Scientist: The target is a bacterial aspartyl protease: MGLTFVSITISNPADPDKKTTVDCLIDSGAVYSVIPKRILNNLKIKPEETRQFTLANGEKMKRAVGIARFQMNGKKGGTPVVFGEKKDSDLLGATALEAMGMTFNPLTRELLPLLMIIG

The starting binder is a nanobody: EVQLVESGGGVVQPGGSLRLSCAASGFTFSNYIDYWYRQAAGIERELIATISSGGSTAYVDSVKGRFTISRDNSENTMYLQMNSLRAEDTGLYYCARRYKSDGGYLYWGQGTLVTVSS

In silico complex, binder last:
């Protein structure tokens, strides 16, 4: 079962020509992607809400969430993104994969198109 | 209290080898990913290798074929075997751990210094 790094292109949906590429770890168990806040701020992506996480030791932490446009392998989609603190991991989560019409197979380490199954 | 402690850093000549260790304690959940990062002077930390609790690994291109990440689950310790070391590998090496349920939050060690010099 494999972990995979990918390069993902991030842009502000309001200004898609301004973009930055970020190396992320694919984590299909994470709902939202985590991108460094300095990158999101440079793209003028605004925080729209705050989410709370419970850490392993029971402590709480909060992170801002906004909307970013993700692009990889010719696929694109807009989805919520967590504003990562400097010492967070950069992650490509399930909602970004689905927004780009993709899924990740952790057994084969492959990114695959989402398929419609017909009868 | 969760804790990660690196060891094994030192001074080595180009072409040499070092093995770094990262001992974990106080962690109670088993669904996690472990990381090695490094930081050269004046540069931001860079991720170089990762290993899941299930043993899956990934490496950045600059270390592929030279570095090997591994785990000993019985001792809750991960390792970084560094071979064919180069001057550009000099830096502070940090281990980190993330529970997969907790977003991007990382628990960090304090770092161990690797110096590759003649």
């Amino acid at each position: 079962m494999g972990l995979t790094f990918v390069s993902i292109t991030i842009s502000n949906p309001a200004d898609p020509d301004k973009k930055t590429t970020v190396d992320c770890l694919i984590d299909s168990g994470a709902v939202y992607s985590v991108i460094p806040k300095r990158i999101l701020n440079n793209l003028k992506i605004k925080p729209e809400e705050t989410r709370q996480f419970t850490l392993a030791n029971g402590e709480k932490m909060k992170r801002a969430v906004g909307i970013a446009r993700f692009q990889m392998n010719g696929k694109k989609g807009g989805t919520p993104v967590v504003f990562g603190e400097k010492k967070d991991s950069d992650l490509l989560g399930a909602t970004a994969l689905e927004a780009m019409g993709m899924t990740f197979n952790p057994l084969t380490r492959e990114l695959l198109p989402l398929l419609m199954i017909i009868g | 209290e969760v804790q990660l402690v690196e060891s094994g850093g030192g001074v080595v000549q180009p072409g040499g080898s070092l093995r770094l260790s990262c001992a974990a304690s106080g962690f109670t959940f088993s669904n996690y990913i472990d990381y090695w990062y490094r930081q050269a002077a004046g540069i931001e930390r860079e991720l170089i290798a990762t290993i899941s609790s299930g043993g899956s690994t990934a490496y950045v291109d600059s270390v592929k074929g030279r570095f090997t990440i591994s785990r000993d689950n019985s001792e809750n310790t991960m390792y970084l075997q560094m071979n064919s070391l180069r001057a550009e590998d000099t830096g502070l090496y940090y281990c980190a751990r993330r529970y997969k349920s907790d977003g991007g939050y990382l628990y960090w060690g304090q770092g161990t210094l690797v110096t590759v010099s003649s």

All structures and binding effects here are predictions, not experimental findings.

What do the binder mutations p.Phe29Ile in CDR1 and p.Gly103Pro in CDR3 do?

Colleague: They are predicted to improve binding, and both carry forward. Binder residue 29 still rests against target Ala56. Gly103 only grazes target Leu91, whereas proline lays its nonpolar ring against target Phe53 and Met61, and binder Lys100 gains contacts with target Asp27, Ser28 and Gly29. Proline may also stiffen the loop, though neither mutation is tested alone.

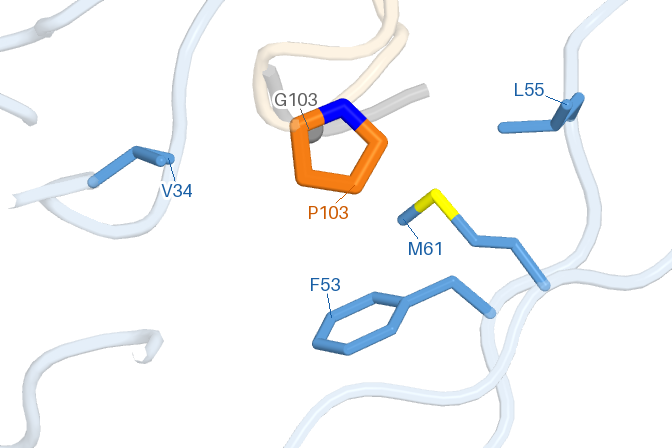
Mutation p.Gly103Pro, old residue gray and new orange, with target Val34, Phe53, Leu55 and Met61 in blue. Here and below, any dashes link polar atoms that lie close in one sampled model; the text goes by what most predictions agree on, which may be fewer bonds.

Scientist: And p.Ser101Thr with p.Pro103Asp, in CDR3?

Colleague: That variant falls far behind the best design so far. Binder residue 101 stays peripheral, but Asp103 loses proline's packing, and the Lys100 contacts disappear. A carboxylate probably suits the target's greasy Phe53 and Met61 poorly.

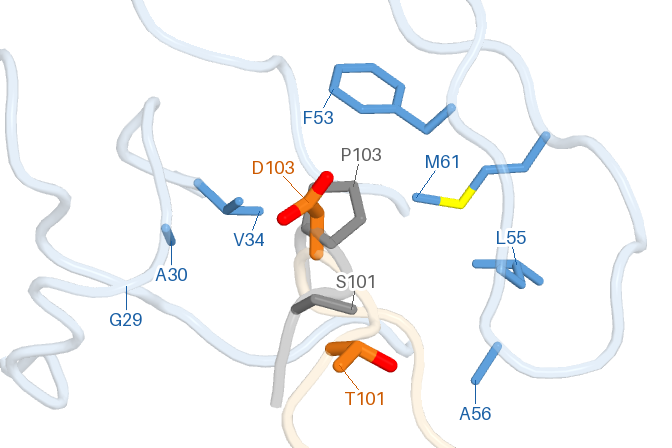
Mutations p.Pro103Asp and p.Ser101Thr, with target Phe53, Ala56 and Met61.

Scientist: What about p.Ser56Thr in CDR2 with p.Tyr99Lys in CDR3?

Colleague: The calculation strongly disfavors them. Beforehand, binder Ser56 only brushes target Arg109, while Tyr99 lies against target Ala56. Losing that aromatic contact may matter, but the variant has no reliable modelled arrangement to inspect.

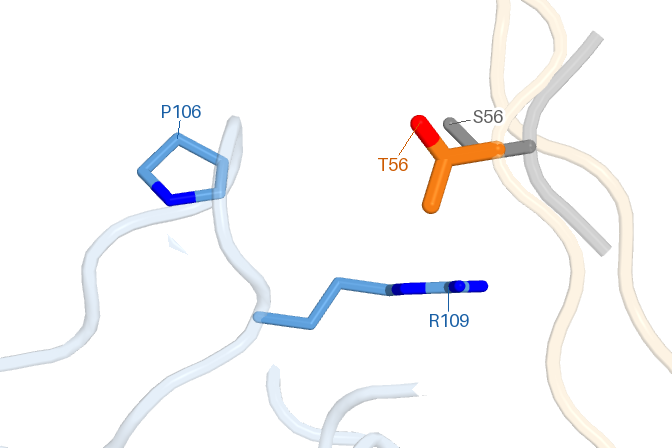
Mutation p.Ser56Thr, with target Pro106 and Arg109.

Scientist: How do p.Pro103Leu and p.Gly104Phe fare in CDR3?

Colleague: They make a much poorer predicted binder, whose placement is uncertain. Binder Gly104 normally forms a backbone-to-backbone hydrogen bond with target Ser89, a close approach that may leave no room for a ring.

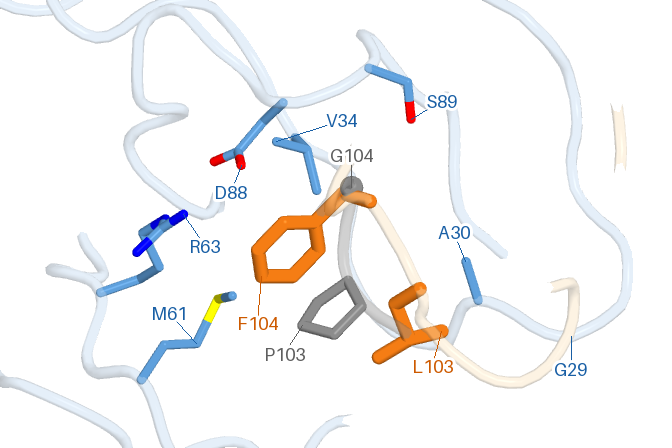
Mutations p.Gly104Phe and p.Pro103Leu, with target Met61, Asp88 and Ser89.

Scientist: And p.Tyr99Ala with p.Lys100Glu, in the same loop?

Colleague: They are predicted to impair binding severely, and the new contacts are unclear. Alanine removes the ring that meets target Ala56. Glutamate reverses a positive charge beside target Asp27, which could cause repulsion.

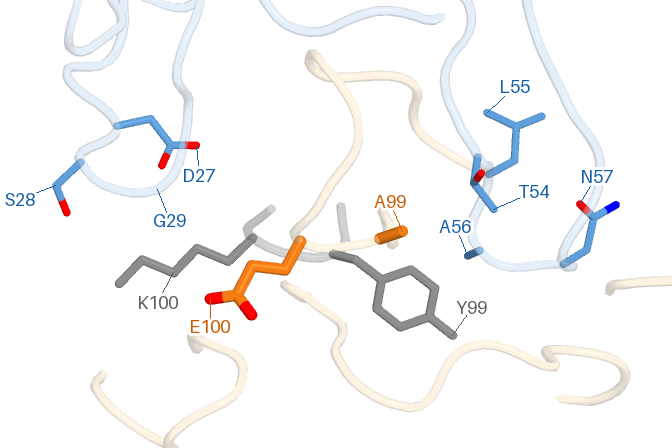
Mutations p.Lys100Glu and p.Tyr99Ala, with target Asp27, Ser28 and Ala56.

Scientist: What comes of p.Thr50Leu in CDR2 and p.Leu106Asn in CDR3?

Colleague: The pair comes out behind in the prediction. Binder Leu50 keeps target Phe5 and adds Leu3 and Leu25. Binder Asn106 trades packing against target Asp88 and Ser89 for hydrogen bonds to Ser89 and the Lys87 backbone. Binder Tyr35 also stops packing against target Leu25 and Ser89, so the losses may outweigh the gains.

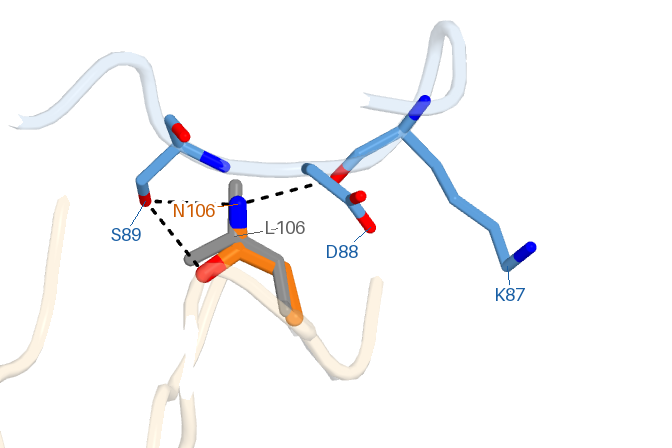
Mutation p.Leu106Asn, with target Lys87, Asp88 and Ser89.

Scientist: And p.Asp102Gly with p.Pro103Leu, in CDR3?

Colleague: They are predicted to be highly deleterious. Leucine still covers target Phe53 and Met61, but glycine gives up aspartate's contact with target Leu55 and its hydrogen bond to the Ala56 backbone. Binder Lys100 disengages too, and a new bond from binder Tyr107 to target Glu59 apparently cannot compensate.

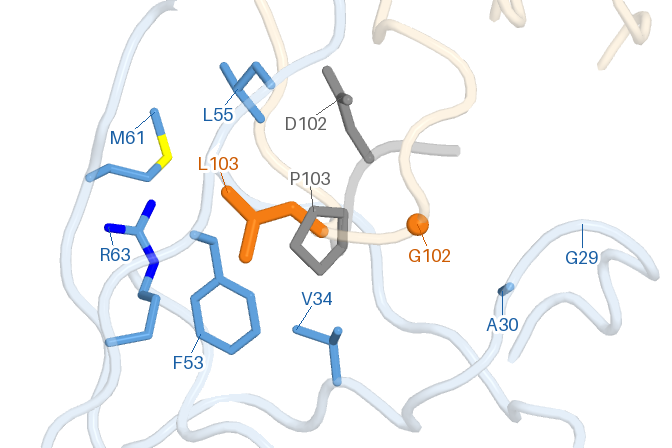
Mutations p.Pro103Leu and p.Asp102Gly, with target Phe53, Leu55 and Met61.

Scientist: What about p.Arg98Asn and p.Ser101Asp, also in CDR3?

Colleague: They are heavily disfavored by the calculation, which settles on no dependable complex. Binder Ser101 has little contact to lose, but Arg98 forms a salt bridge with target Asp27 and leans on Leu91. Removing that positive charge while adding an acid plausibly spoils the charge match.

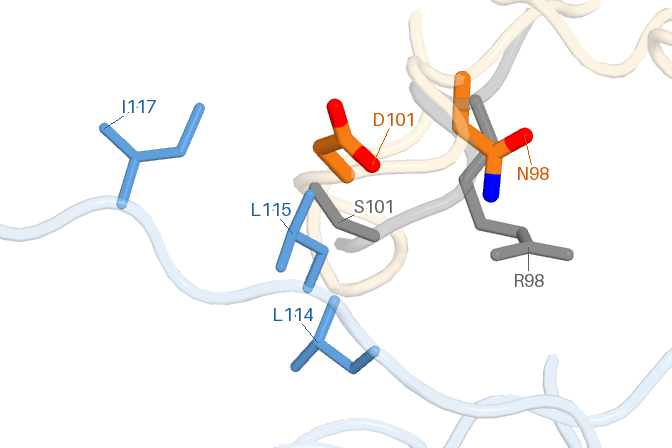
Mutations p.Arg98Asn and p.Ser101Asp, with the old binder overlaid on the new pose beside target Leu114, Leu115 and Ile117.

Scientist: And the CDR3 neighbors p.Gly104Val and p.Tyr105Val?

Colleague: They trail far behind in the prediction, with no trustworthy pose. Branched valine may disturb glycine's backbone bond to target Ser89, and is probably too short to replace tyrosine against target Leu55 and Met61.

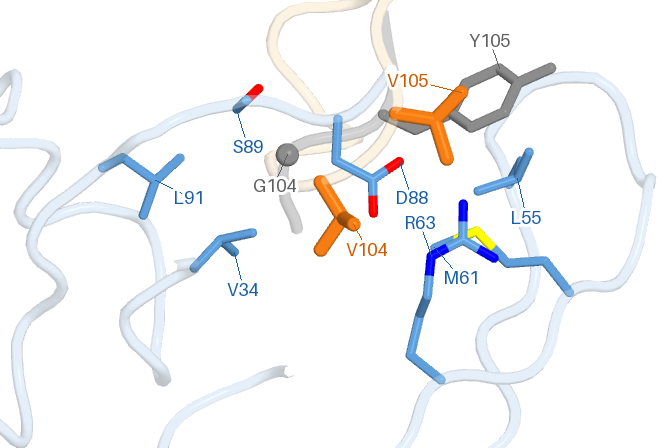
Mutations p.Gly104Val and p.Tyr105Val, with target Leu55, Met61 and Ser89.

Scientist: How about p.Ile29Asp in CDR1 with p.Ala58Val in CDR2?

Colleague: This variant is favored by the calculation and becomes the best design so far. Binder Asp29 lets go of target Ala56, and binder Lys100 stops packing against target Asp27. However, valine reaches target Leu3, Thr4 and Phe5, where alanine meets only Phe5. Fuller coverage of that strand is a plausible reason.

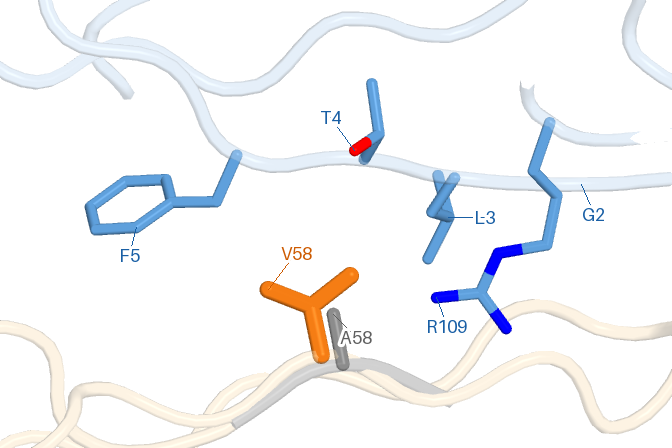
Mutation p.Ala58Val, with target Leu3, Thr4 and Phe5.

Scientist: What do p.Ser52Arg and p.Gly54Ala do in CDR2?

Colleague: They give a far poorer predicted binder. Arginine keeps serine's contact with target Leu3 but loses its hydrogen bond to the Met1 backbone, and alanine finds no stable partner. Binder Ser56 and Val58 shed contacts too, suggesting that the loop shifts.

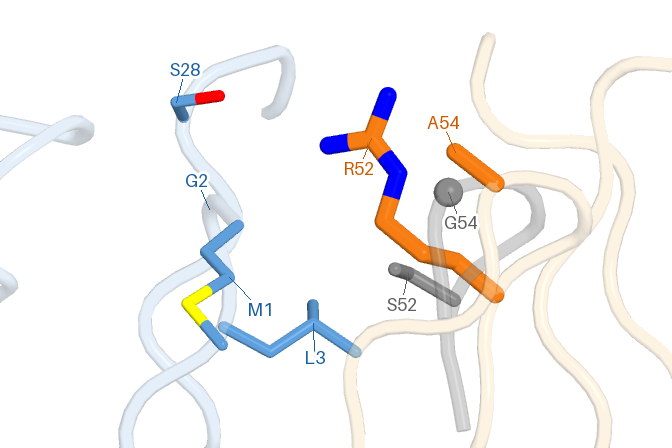
Mutations p.Ser52Arg and p.Gly54Ala, with target Met1, Gly2 and Leu3.

Scientist: And p.Arg98Ile with p.Tyr107Asn, in CDR3?

Colleague: Predicted binding is greatly impaired, and the binder cannot be placed reliably. Isoleucine cannot form the salt bridge to target Asp27, and asparagine may be too short to keep tyrosine's hydrogen bond to target Asn57.

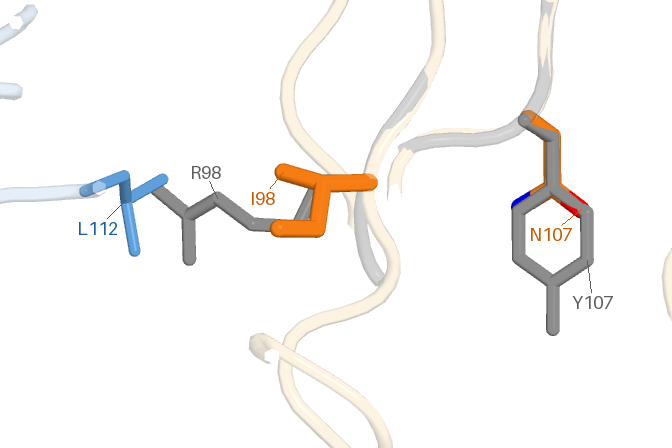
Mutations p.Arg98Ile and p.Tyr107Asn, with the old binder overlaid on the new pose beside target Leu112.

Scientist: What about p.Ser52Val in CDR2 and p.Tyr105Met in CDR3?

Colleague: The calculation disfavors them by a wide margin. Methionine preserves packing against target Leu55 and Met61, and binder Lys100 gains a salt bridge to target Asp27. But valine lacks the hydroxyl to bond with target Met1, which may be the main cost, and binder Ser56 again loses contacts.

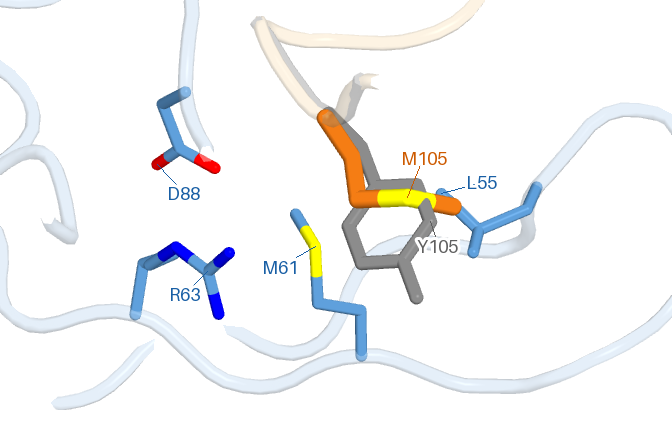
Mutation p.Tyr105Met, with target Leu55 and Met61.

Scientist: And p.Val58Ala in CDR2 with p.Leu106Asn in CDR3?

Colleague: They come out far behind in the prediction. Alanine loses target Thr4, while asparagine again exchanges packing for hydrogen bonds, and binder Tyr35 no longer rests on target Ser89. Such bonds may barely repay the cost of displacing water.

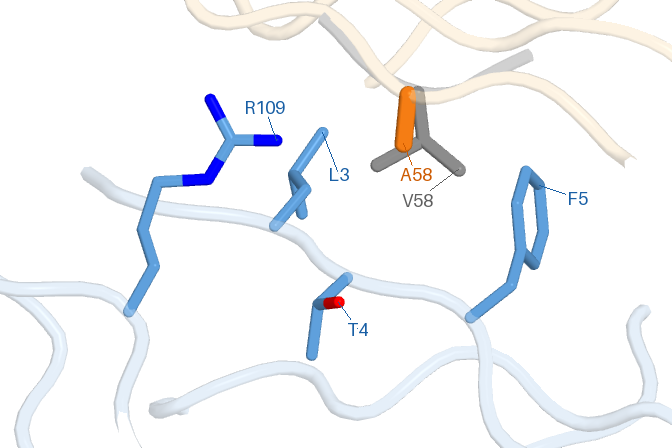
Mutation p.Val58Ala, with target Leu3, Thr4 and Phe5.

Scientist: How do p.Thr57Ala in CDR2 and p.Gly104Pro in CDR3 fare?

Colleague: They are predicted to be very deleterious, leaving the geometry unresolved. Binder Thr57 bonds to target Arg109 through its backbone, which alanine could also do. Proline restricts the backbone and lacks an amide hydrogen, so it may break the pairing with target Ser89.

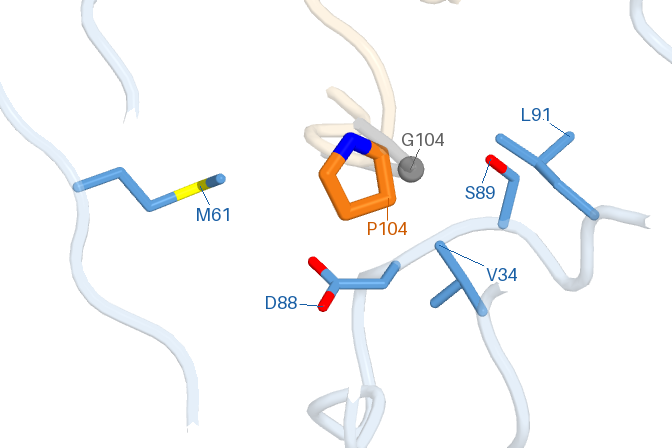
Mutation p.Gly104Pro, with target Asp88, Ser89 and Leu91.

Scientist: And p.Ser56Met in CDR2 with p.Gly104Phe in CDR3?

Colleague: This is a much poorer predicted binder, without a credible pose. Binder Ser56 at this stage hydrogen-bonds to target Arg109 and the Leu3 backbone. Methionine removes its hydroxyl, while phenylalanine may again crowd target Ser89.

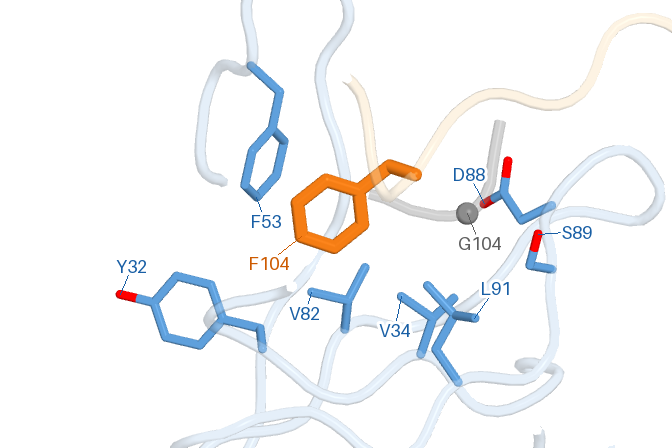
Mutation p.Gly104Phe, with target Val34, Ser89 and Leu91.

Scientist: What comes of p.Gly54Asp in CDR2 and p.Lys100Ser in CDR3?

Colleague: They are predicted to be beneficial, and both are kept. Where glycine only skims target Met1, aspartate nestles against it and hydrogen-bonds to its backbone. Serine also meets Met1, giving up lysine's contacts with target Ser28 and Gly29. Holding the target's N-terminus seems to outweigh those losses and binder Ser56's release of target Gly2 and Leu3.

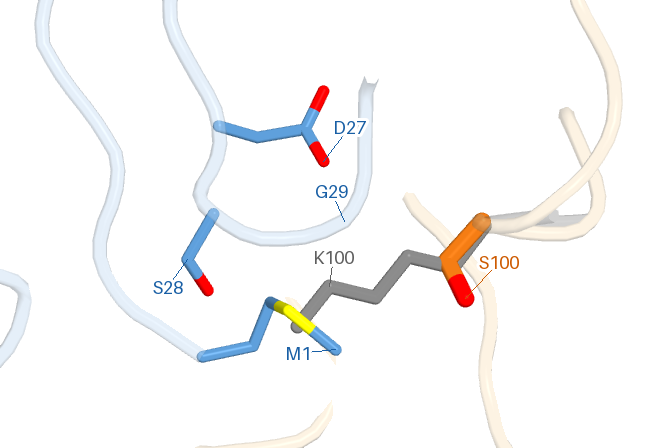
Mutation p.Lys100Ser, with target Met1, Ser28 and Gly29.

Scientist: And p.Ser52Thr in CDR2 with p.Pro103Leu in CDR3?

Colleague: The calculation disfavors them. Leucine adds target Val34 and Val82 to proline's contacts, but threonine, despite its hydroxyl, loses the bond to target Met1. Every replacement of binder Ser52 shares that loss, suggesting that the bond matters.

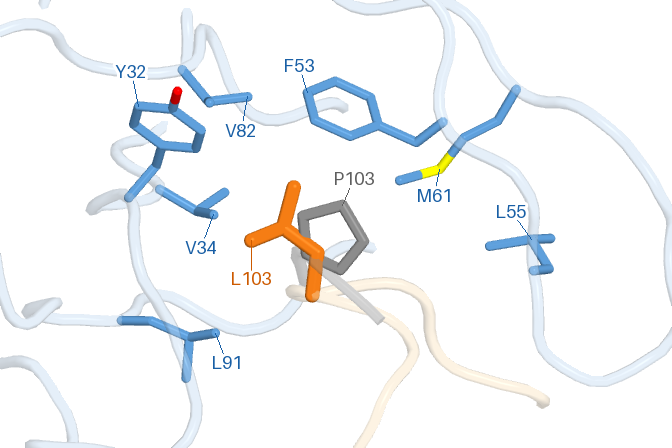
Mutation p.Pro103Leu, with target Val34, Phe53, Met61 and Val82.

Scientist: Which design is best overall?

Colleague: The one carrying p.Phe29Asp, p.Gly54Asp, p.Ala58Val, p.Lys100Ser and p.Gly103Pro. It is a far better predicted binder than the start, with a confidently modelled interface: EVQLVESGGGVVQPGGSLRLSCAASGFTDSNYIDYWYRQAAGIERELIATISSDGSTVYVDSVKGRFTISRDNSENTMYLQMNSLRAEDTGLYYCARRYSSDPGYLYWGQGTLVTVSS

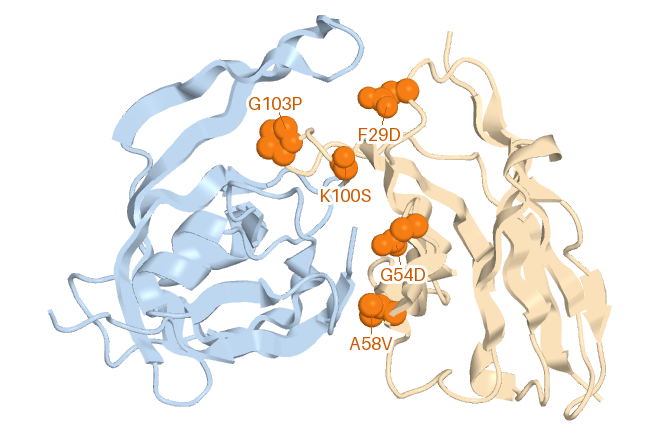
The final complex, target pale blue and binder pale orange, with side chains that differ from the start as orange spheres.

Scientist: What does this target want from a binder?

Colleague: Mutations come in pairs here, so individual preferences are inferred. In CDR3, the predictions favor positive Arg98 opposite target Asp27, Asp102 bonding to the target's Ala56 backbone, and Gly104 pairing with target Ser89. The rings of binder Tyr99, Pro103 and Tyr105 cover the target's nonpolar Phe53, Leu55, Ala56 and Met61, while binder Leu106 lies against target Asp88 and Ser89.

In CDR2, they favor small, polar Ser52 and Asp54 bonding to target Met1, and hydrophobic Val58 along the target strand from Leu3 to Phe5. They argue against replacing binder Ser52, Arg98 or Tyr99, putting an acid at 103, adding any side chain at 104, or trading Leu106's packing for hydrogen bonds.